# Designing a minibinder against archaeal lumazine synthase

The target was 6,7-dimethyl-8-ribityllumazine synthase from Archaea.

Target sequence: MKLGIVVSDTQKKITEQMLALALQTAQQHKAQTQILHVPGSYDIPLAVKKLLEKKDIEGVVTLGVLIKGETDHDALIAYTVANALTDLSLHYNKPVTLGINGPNMTKEQAIERIKRAKKVTEACILMVKTHNSLI

Starting minibinder sequence: MSMIEFFAQQDPETQEKILKLIVEELKKHGGDDPEVKKFIKKLEKIAENFDPEDVVADAAEVFVDMEENPKARKILEKVLRLLQQ

The predicted pose of the binder on its target:
């Protein structure tokens, strides 16, 4: 199987560690990957759409962080993006997993939650397998 | 492709060899710099306590910091080029 991965460059020291875990997880499950880097979490849905349009992409993992005080509207971004990703997943009939941590996190909490990148990648792989078994 | 991206996709045996190679090159070309000494110590600890489940995140944390140091970044780029020949 081949997965898309969309990763935000906002707080790149954190999101690059999340990306590394997602890539290791994909490798462990024999999944190929295509990576798109975007400037921020708000930019993730458009990149996900581009990957979902590709016939060989069977699911997409999203990676990002929304840290308190980074923007005045981190909660608005979090909810808007989550809704958009749900709509994209249903529209393209392909799994999209929410690996955007936040809103309302401290930087310390964001670091503690880097490991969630493994779980959201595993969830995407499981959803791809579940979807394929139903077709 | 970055060292983080390349490293994360290698098997554990290759990951351990890459860590040792990076440490060797850091000692050879930057060993007097206090920041480089910190990177060496961190990478040696990761290699000594090698755990396939933790190594990728632990190494990625160090590699991101190394990319902010001009000497360490050049060494990462050199090693990556050698590995991709």
């Amino acid at each position: 199987m081949k997965l898309g991965i969309v990763v935000s460059d906002t707080q790149k020291k954190i999101t690059e560690q999340m990306l590394a875990l997602a890539l290791q997880t994909a490798q462990q499950h024999k999944a190929q990957t295509q990576i798109l880097h975007v400037p921020g979490s708000y930019d993730i849905p458009l990149a996900v759409k581009k990957l979902l349009e590709k016939k060989d992409i069977e699911g997409v993992v999203t990676l990002g962080v929304l840290i308190k005080g980074e923007t005045d509207h981190d909660a608005l971004i979090a909810y808007t993006v989550a809704n958009a990703l749900t709509d994209l997943s249903l529209h393209y009939n392909k799994p999209v997993t929410l690996g955007i941590n936040g809103p309302n996190m401290t930087k310390e909490q964001a670091i503690e939650r880097i490991k969630r990148a493994k779980k959201v990648t595993e969830a995407c792989i499981l959803m791809v397998k579940t979807h394929n078994s139903l077709i | 492709m970055s060292m983080i991206e390349f490293f994360a996709q290698q098997d554990p045996e290759t990951q351990e060899k890459i860590l040792k190679l990076i440490v060797e090159e850091l000692k050879k070309h930057g060993g007097d710099d206090p920041e480089v000494k910190k990177f060496i110590k961190k990478l040696e600890k990761i290699a000594e306590n090698f755990d396939p489940e933790d190594v990728v995140a632990d190494a990625a944390e160090v590699f991101v910091d190394m990319e902010e140091n001009p000497k360490a970044r050049k060494i990462l780029e050199k090693v990556l080029r050698l590995l991709q020949q």

All structures and outcomes here were computed rather than measured, and real binding may differ from these predictions.

Round 1. The starting design, as the first incumbent, received A60D/E68A, both in its fourth helix. Ala60 had rested against the target's Gln17, while Glu68 had lain along the target's Lys13 and formed a salt bridge with it. With A60D/E68A applied, predicted binding to the target was greatly reduced, and the pair was discarded. The variant could not be placed on the target with confidence. A carboxylate crowded against Gln17 or the missing charge beside Lys13 could have been responsible, but this round could not separate the two.

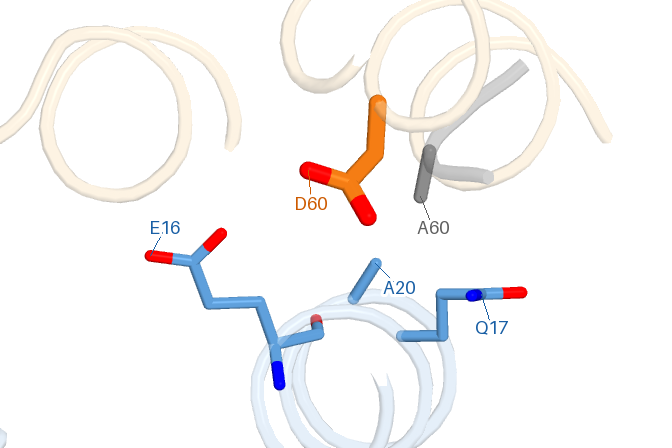
A60D is shown near the target's Glu16, Gln17 and Ala20, with the old side chain in gray, the new one in orange and target residues in blue. Only one of the repeated predictions is pictured each time, with dashes for its possible hydrogen bonds; only those that persist from model to model count as bonds in the text.

Round 2. E61A shortened a glutamate in the binder's fourth helix that had packed against the target's Gln17. The replacement improved predicted binding, and the variant became the incumbent. Ala61 still touched Gln17, so that contact did not need a long, charged side chain. Alanine favors helices and avoids the cost of partly shielding a carboxylate from water, which may explain the gain.

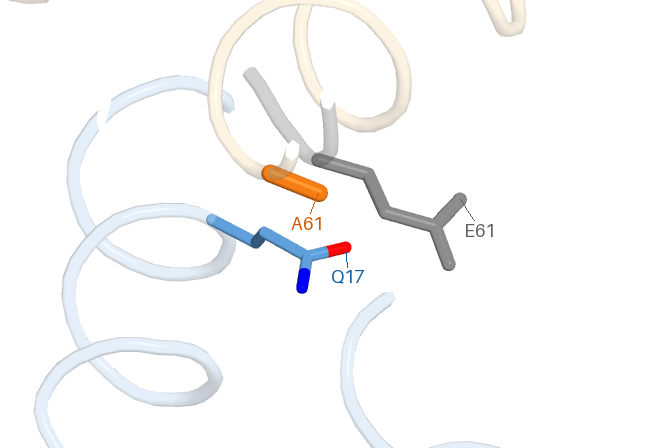
E61A is shown with the target's Gln17.

Round 3. V56I added one carbon to a valine in the fourth helix that had sat against the target's Ala20 and Gln24. Under V56I, the interface was predicted to become much weaker, and the incumbent kept Val56. No reliable binding arrangement emerged. Since valine and isoleucine are both hydrophobic and beta-branched, size was the likely problem: there may have been no spare room against the target helix.

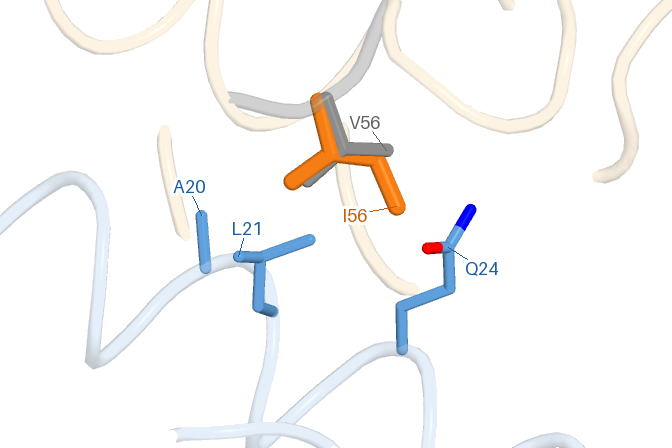
V56I is shown with the target's Ala20, Leu21 and Gln24, the variant laid onto the earlier design's pose.

Round 4. A60G removed the methyl group with which the binder's Ala60 met the target's Gln17. Introducing it sharply lowered the binder's predicted affinity, so Ala60 stayed. The variant's position on the target was left uncertain. Glycine offers no side chain for packing and makes a helix more flexible, and either effect could have unsettled the middle of the binding face.

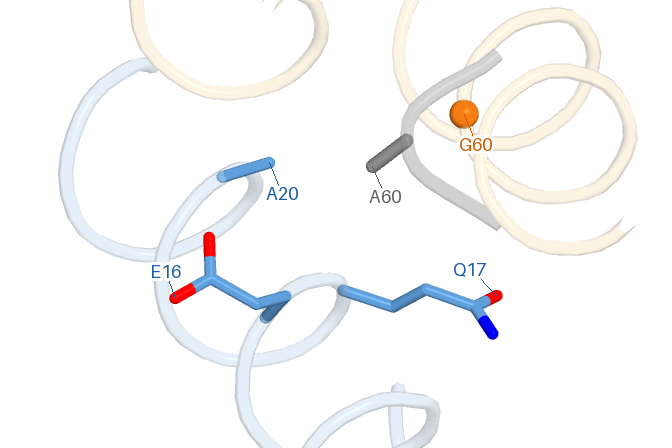
A60G is shown with the target's Glu16, Gln17 and Ala20.

Round 5. A61V put a branched side chain where the incumbent's Ala61 touched the target's Gln17. With A61V applied, modelled binding was reduced, and the alanine was retained. Val61 only grazed Gln17. In the same helix, Ala57 lost contact with the target's Leu21, and Val64 with the target's Glu16. In the first helix, Ile4 gained contact with the target's Ala20, while Glu5 reached the target's Leu19 and came near the like charge of Glu16. The binder appeared to have shifted, suggesting that position 61 suited a small residue better than either glutamate or valine.

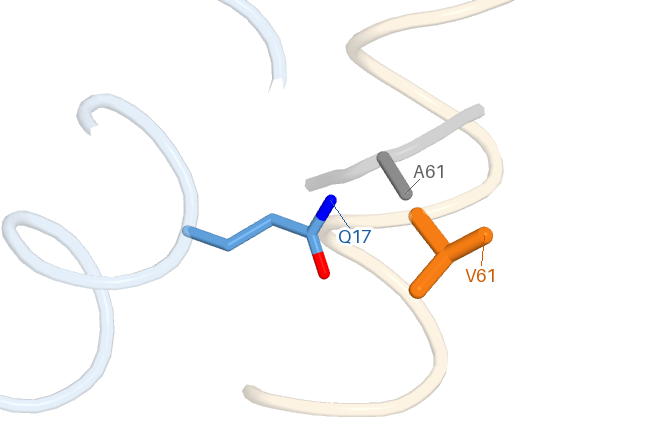
A61V is shown with the target's Gln17.

Round 6. E5R reversed a charge in the binder's first helix, where Glu5 had lain against the target's helical Leu23 and the strand residue Ile35. The replacement greatly weakened predicted binding and was dropped. The variant had no dependable placement on the target. Arginine may have been too long for this spot between helix and strand, and it could not accept a hydrogen bond from the target's His37, a residue that Glu5 had bonded with in the starting design.

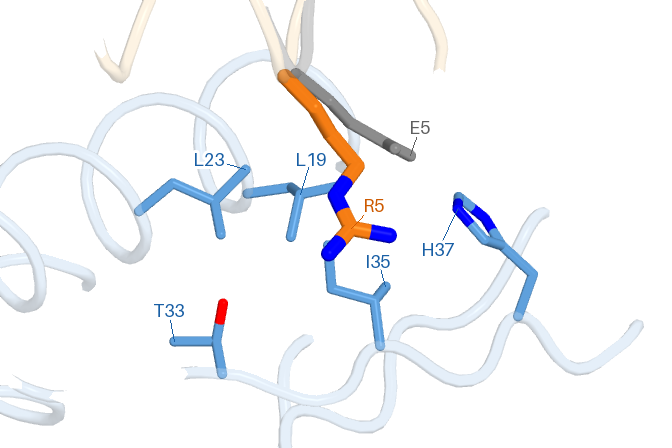
E5R is shown with the target's Leu19, Leu23, Thr33, Ile35 and His37, the variant laid onto the earlier design's pose.

Round 7. D65E lengthened an acidic residue in the fourth helix that had formed a salt bridge with the target's Lys13. Under D65E, the modelled interface became neither clearly stronger nor clearly weaker, and the incumbent kept Asp65. Glu65 preserved the salt bridge and also packed along the lysine, with no evident benefit. Lysine is flexible and could presumably meet a carboxylate at either length.

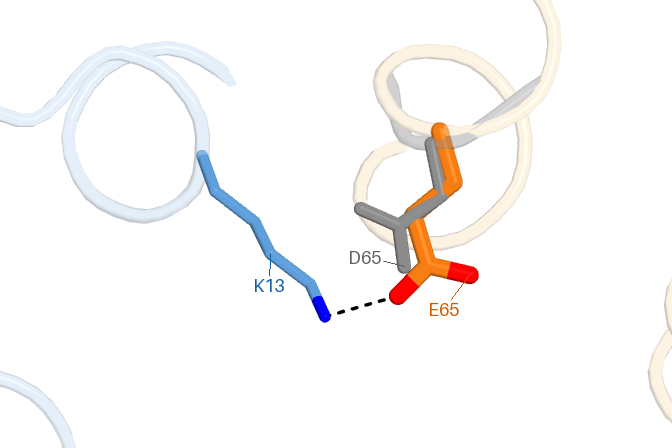
D65E is shown with the target's Lys13.

Round 8. E53N placed a neutral amide in the loop before the fourth helix, where the binder's Glu53 had made no lasting contact with the target. Introducing it raised the predicted affinity, and the new incumbent carried both E53N and E61A. Asn53 merely brushed the target's Gln24, but contacts changed elsewhere. The binder's Gln9 met the target's Leu23, and Glu5 moved from Ile35 toward Leu19 and the like-charged Glu16 of the target. The binder's Ile4 and Ala57 stopped packing on Glu16 and Leu21, respectively. These mixed changes did not clearly explain the gain, though asparagine may have helped shape the loop.

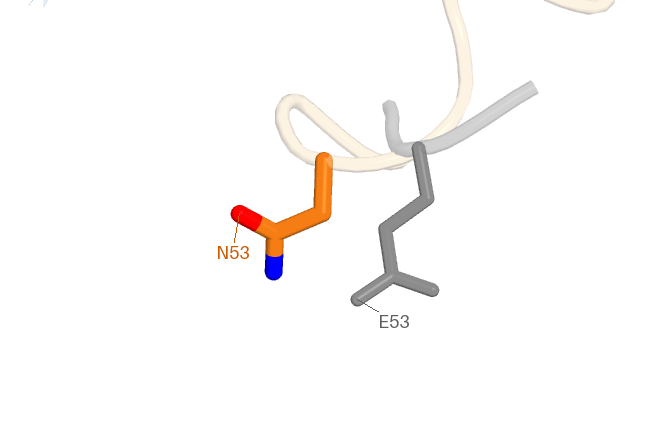
E53N is shown with no target residue close enough to be drawn.

Round 9. A60L put a large hydrophobic side chain in place of the binder alanine facing the target's Gln17. With A60L applied, predicted binding fell steeply, and Ala60 was kept. The calculation did not settle on a trustworthy complex. Together with the glycine result, and consistent with the earlier pair containing aspartate, this suggested a close fit in which a methyl group was useful and anything much larger held the helices apart.

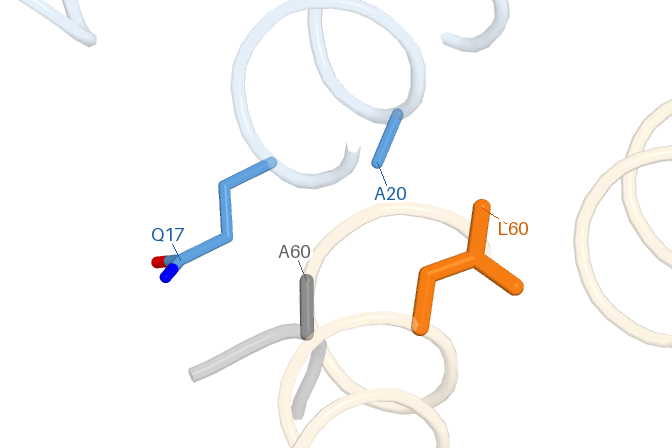
A60L is shown with the target's Gln17 and Ala20.

Round 10. E68Q removed the charge but kept the approximate shape of the binder's Glu68, which had packed on the target's Lys13 and formed a salt bridge with it. The replacement weakened predicted binding and was not adopted. Gln68 made only a glancing contact with Lys13. Because the two side chains are so similar in size, the result pointed to charge as the feature that held this end of the helix near the lysine.

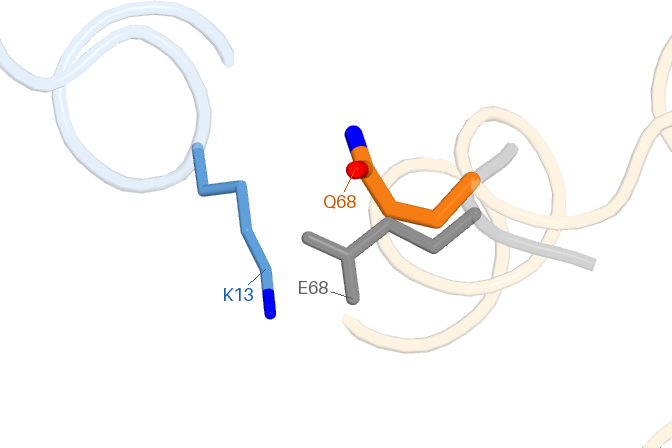
E68Q is shown with the target's Lys13.

Round 11. V64I enlarged a valine in the fourth helix that had packed against the target's Lys13 and Gln17. Under V64I, the computed interface became much weaker, so Val64 remained. Ile64 kept the contact with Lys13 but not with Gln17. The binder's Glu68 also stopped packing on Lys13, and its Gln9 left the target's Leu23. Losses in both binding helices suggested that the extra carbon had nudged the whole binder out of position.

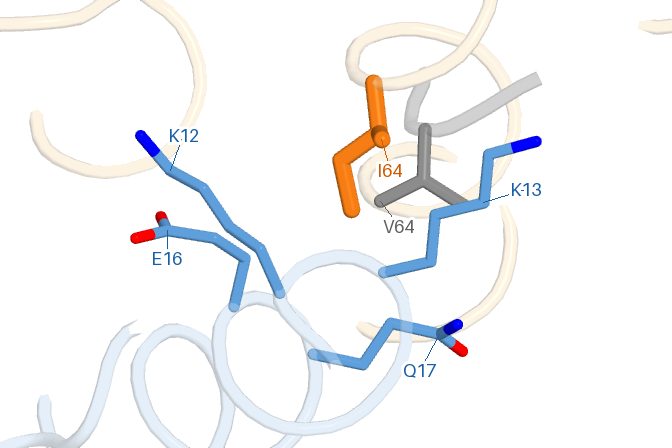
V64I is shown with the target's Lys12, Lys13, Glu16 and Gln17.

Round 12. E5Y put an aromatic ring at binder position 5. In this incumbent, Glu5 packed on the target's Leu19 and Leu23, hydrogen-bonded to His37 and lay near the negative charge of Glu16. Introducing E5Y greatly lowered the predicted affinity, and it was rejected. Tyr5 kept both leucine contacts and packed against and hydrogen-bonded to Glu16, but the bond to His37 disappeared. The binder also lost the backbone hydrogen bond between its Pro52 and the target's Gln24, along with the packing of Val64 on Gln17 and of Glu68 on Lys13. Relieving a local repulsion apparently did not make up for losing His37 and disturbing the fourth helix.

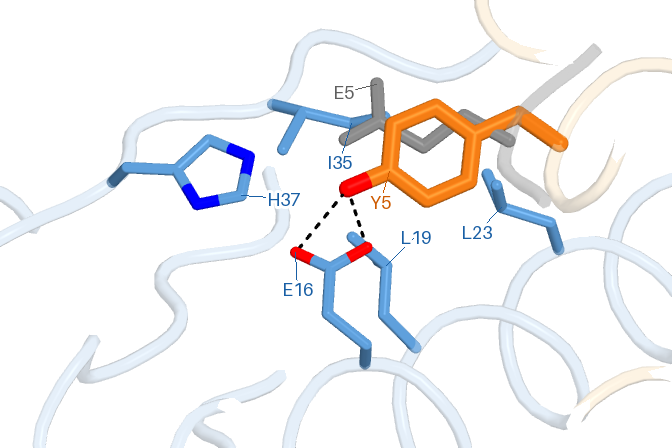
E5Y is shown with the target's Glu16, Leu19, Leu23, Ile35 and His37.

Round 13. A57D/E68V altered both ends of the fourth helix. The binder's Ala57 had lightly touched the target's Leu21, and Glu68 had packed and paired its charge with the target's Lys13. With both applied, predicted binding was greatly reduced, and neither was carried forward. Asp57 made faint contact with the target's Leu21 and Lys115 without forming a salt bridge, while Val68 scarcely reached Lys13. The lost charge at position 68 agreed with the E68Q result, but a carboxylate beside a leucine may also have been costly, and the share of each remained unknown.

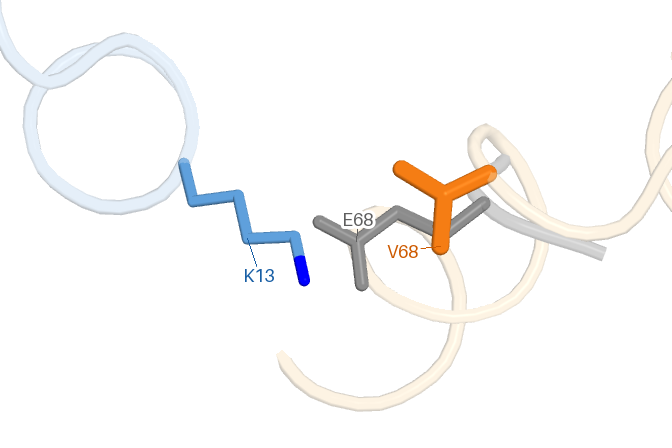
E68V is shown with the target's Lys13.

Round 14. E5K placed a positive charge where the binder's Glu5 touched the target's Leu19, Leu23 and His37, close to Glu16. The replacement severely weakened predicted binding, and Glu5 stayed. No convincing bound arrangement was found, although lysine might have been expected to pair with Glu16. Arginine, tyrosine and lysine had now all fared badly here. Each extends farther than glutamate and lacks its carboxylate, so fit and the bond to His37 probably mattered more than the nearby repulsion.

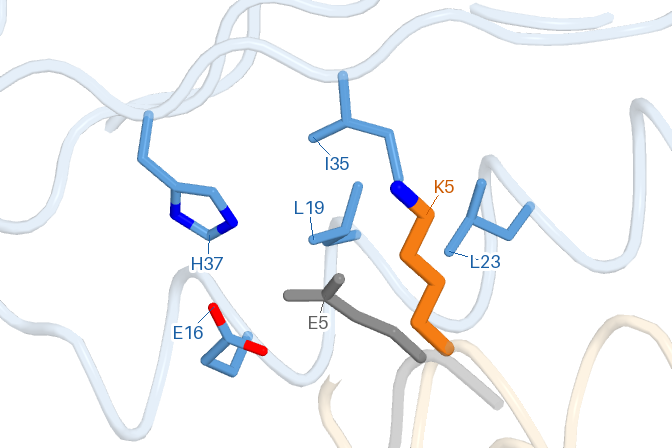
E5K is shown with the target's Glu16, Leu19, Leu23, Ile35 and His37, the variant laid onto the earlier design's pose.

Round 15. V56E put a longer, charged side chain where the binder's Val56 packed against the target's Ala20 and Gln24. Under V56E, the interface was expected to become far weaker, and the incumbent was unchanged. How the variant would sit on the target could not be established. Like isoleucine, glutamate probably needed more room than the site offered, and its charge would have found no partner in Ala20.

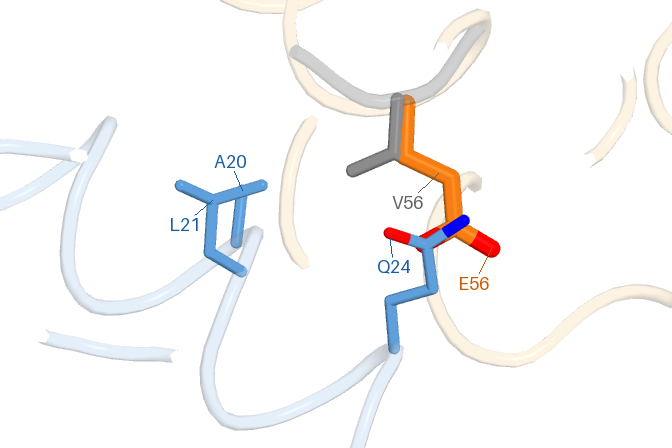
V56E is shown with the target's Ala20, Leu21 and Gln24, the variant laid onto the earlier design's pose.

Round 16. V64G removed the binder side chain that packed on the target's Lys13 and Gln17. Introducing it markedly lowered the predicted affinity, so Val64 was kept. Gly64 hardly touched Lys13 and no longer met Gln17. The binder's Ile4 gained packing on the target's Glu16 and Ala20, but this did not compensate. With isoleucine also disfavored, valine seemed to be about the size the space allowed, and glycine may have loosened the helix as well.

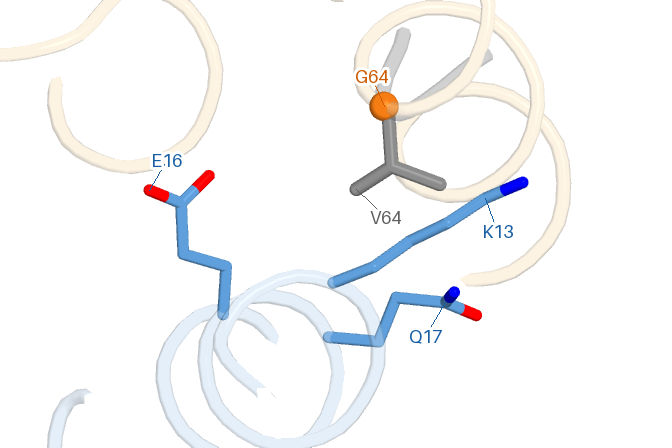
V64G is shown with the target's Lys13, Glu16 and Gln17.

Round 17. I4T/V56A shrank a side chain in each binding helix. The binder's Ile4 had only skimmed the target's Glu16 and Ala20, whereas Val56 had packed on Ala20 and Gln24. With I4T/V56A applied, predicted binding was enhanced, and the variant became the incumbent. Thr4 and Ala56 touched those same residues only lightly. The binder's Glu5 regained the target's Ile35 and moved away from Glu16, and Ala57 packed on Gln17, which Val64 left. The backbone hydrogen bond with the target's Gln24 passed from Pro52 to Asn53. Less bulk near Ala20 may have let the binder settle more comfortably, in keeping with the poor results for larger residues at position 56, but neither replacement was tested alone.

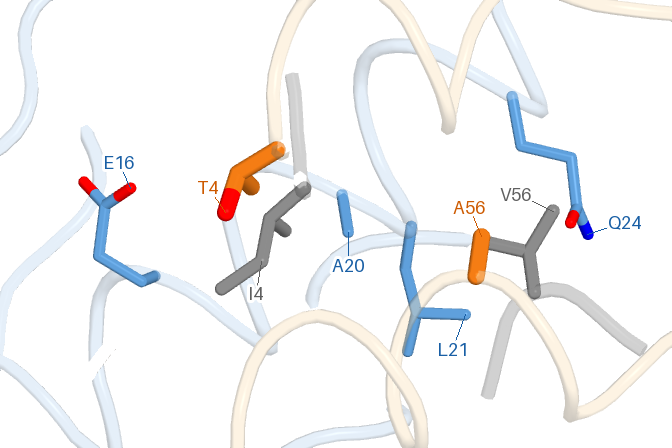
I4T/V56A is shown with the target's Glu16, Ala20, Leu21 and Gln24.

The best design overall was the one from round 17, which carried I4T/E53N/V56A/E61A. It was predicted to bind far better than the starting design, and its interface was modelled with confidence.

Final minibinder sequence: MSMTEFFAQQDPETQEKILKLIVEELKKHGGDDPEVKKFIKKLEKIAENFDPNDVAADAAAVFVDMEENPKARKILEKVLRLLQQ

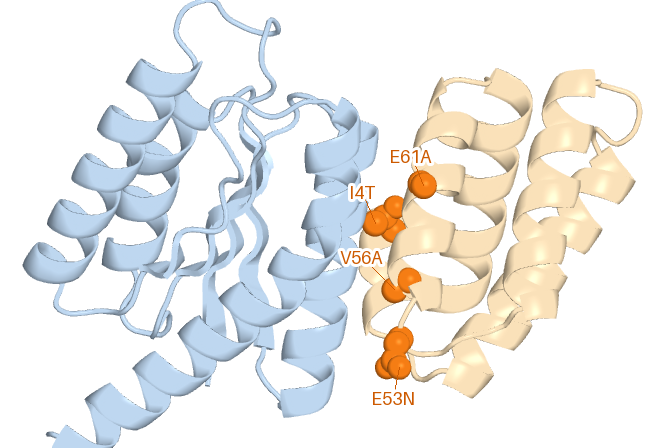
The whole final complex is shown with the target in pale blue, the binder in pale orange and the side chains that differ from the start as orange spheres.

Overall, the predictions favored a close fit of small side chains against the target helix running through Gln17, Ala20 and Leu21. In the best design, the binder's Ala57, Ala60 and Ala61 all met Gln17, and Ala57 also reached Leu21. Position 60 preferred alanine to glycine or leucine, and position 61 preferred it to glutamate or valine. Position 64, packed on the target's Lys13 and Glu16, preferred valine to glycine or isoleucine. Smaller residues at positions 4 and 56 were favored as a pair.

Around this core, the predictions favored particular polar groups. The binder's Glu5 hydrogen-bonded to the target's His37 while lying on Leu19, Leu23 and Ile35. Beside it, the binder's Ala8 covered Ala20 and Leu23, and Gln9 also touched Leu23. Asparagine was preferred to glutamate at loop position 53, which made a backbone hydrogen bond with the target's Gln24. The target's Lys13 called for acidic partners: either aspartate or glutamate served at position 65, and glutamate outperformed glutamine at position 68, although Glu68 was not among the firm contacts of the final model.

The changes to avoid, by these predictions, were added bulk at positions 56, 60, 61 and 64, glycine at 60 or 64, loss of the charge at 68, and basic or aromatic residues in place of Glu5.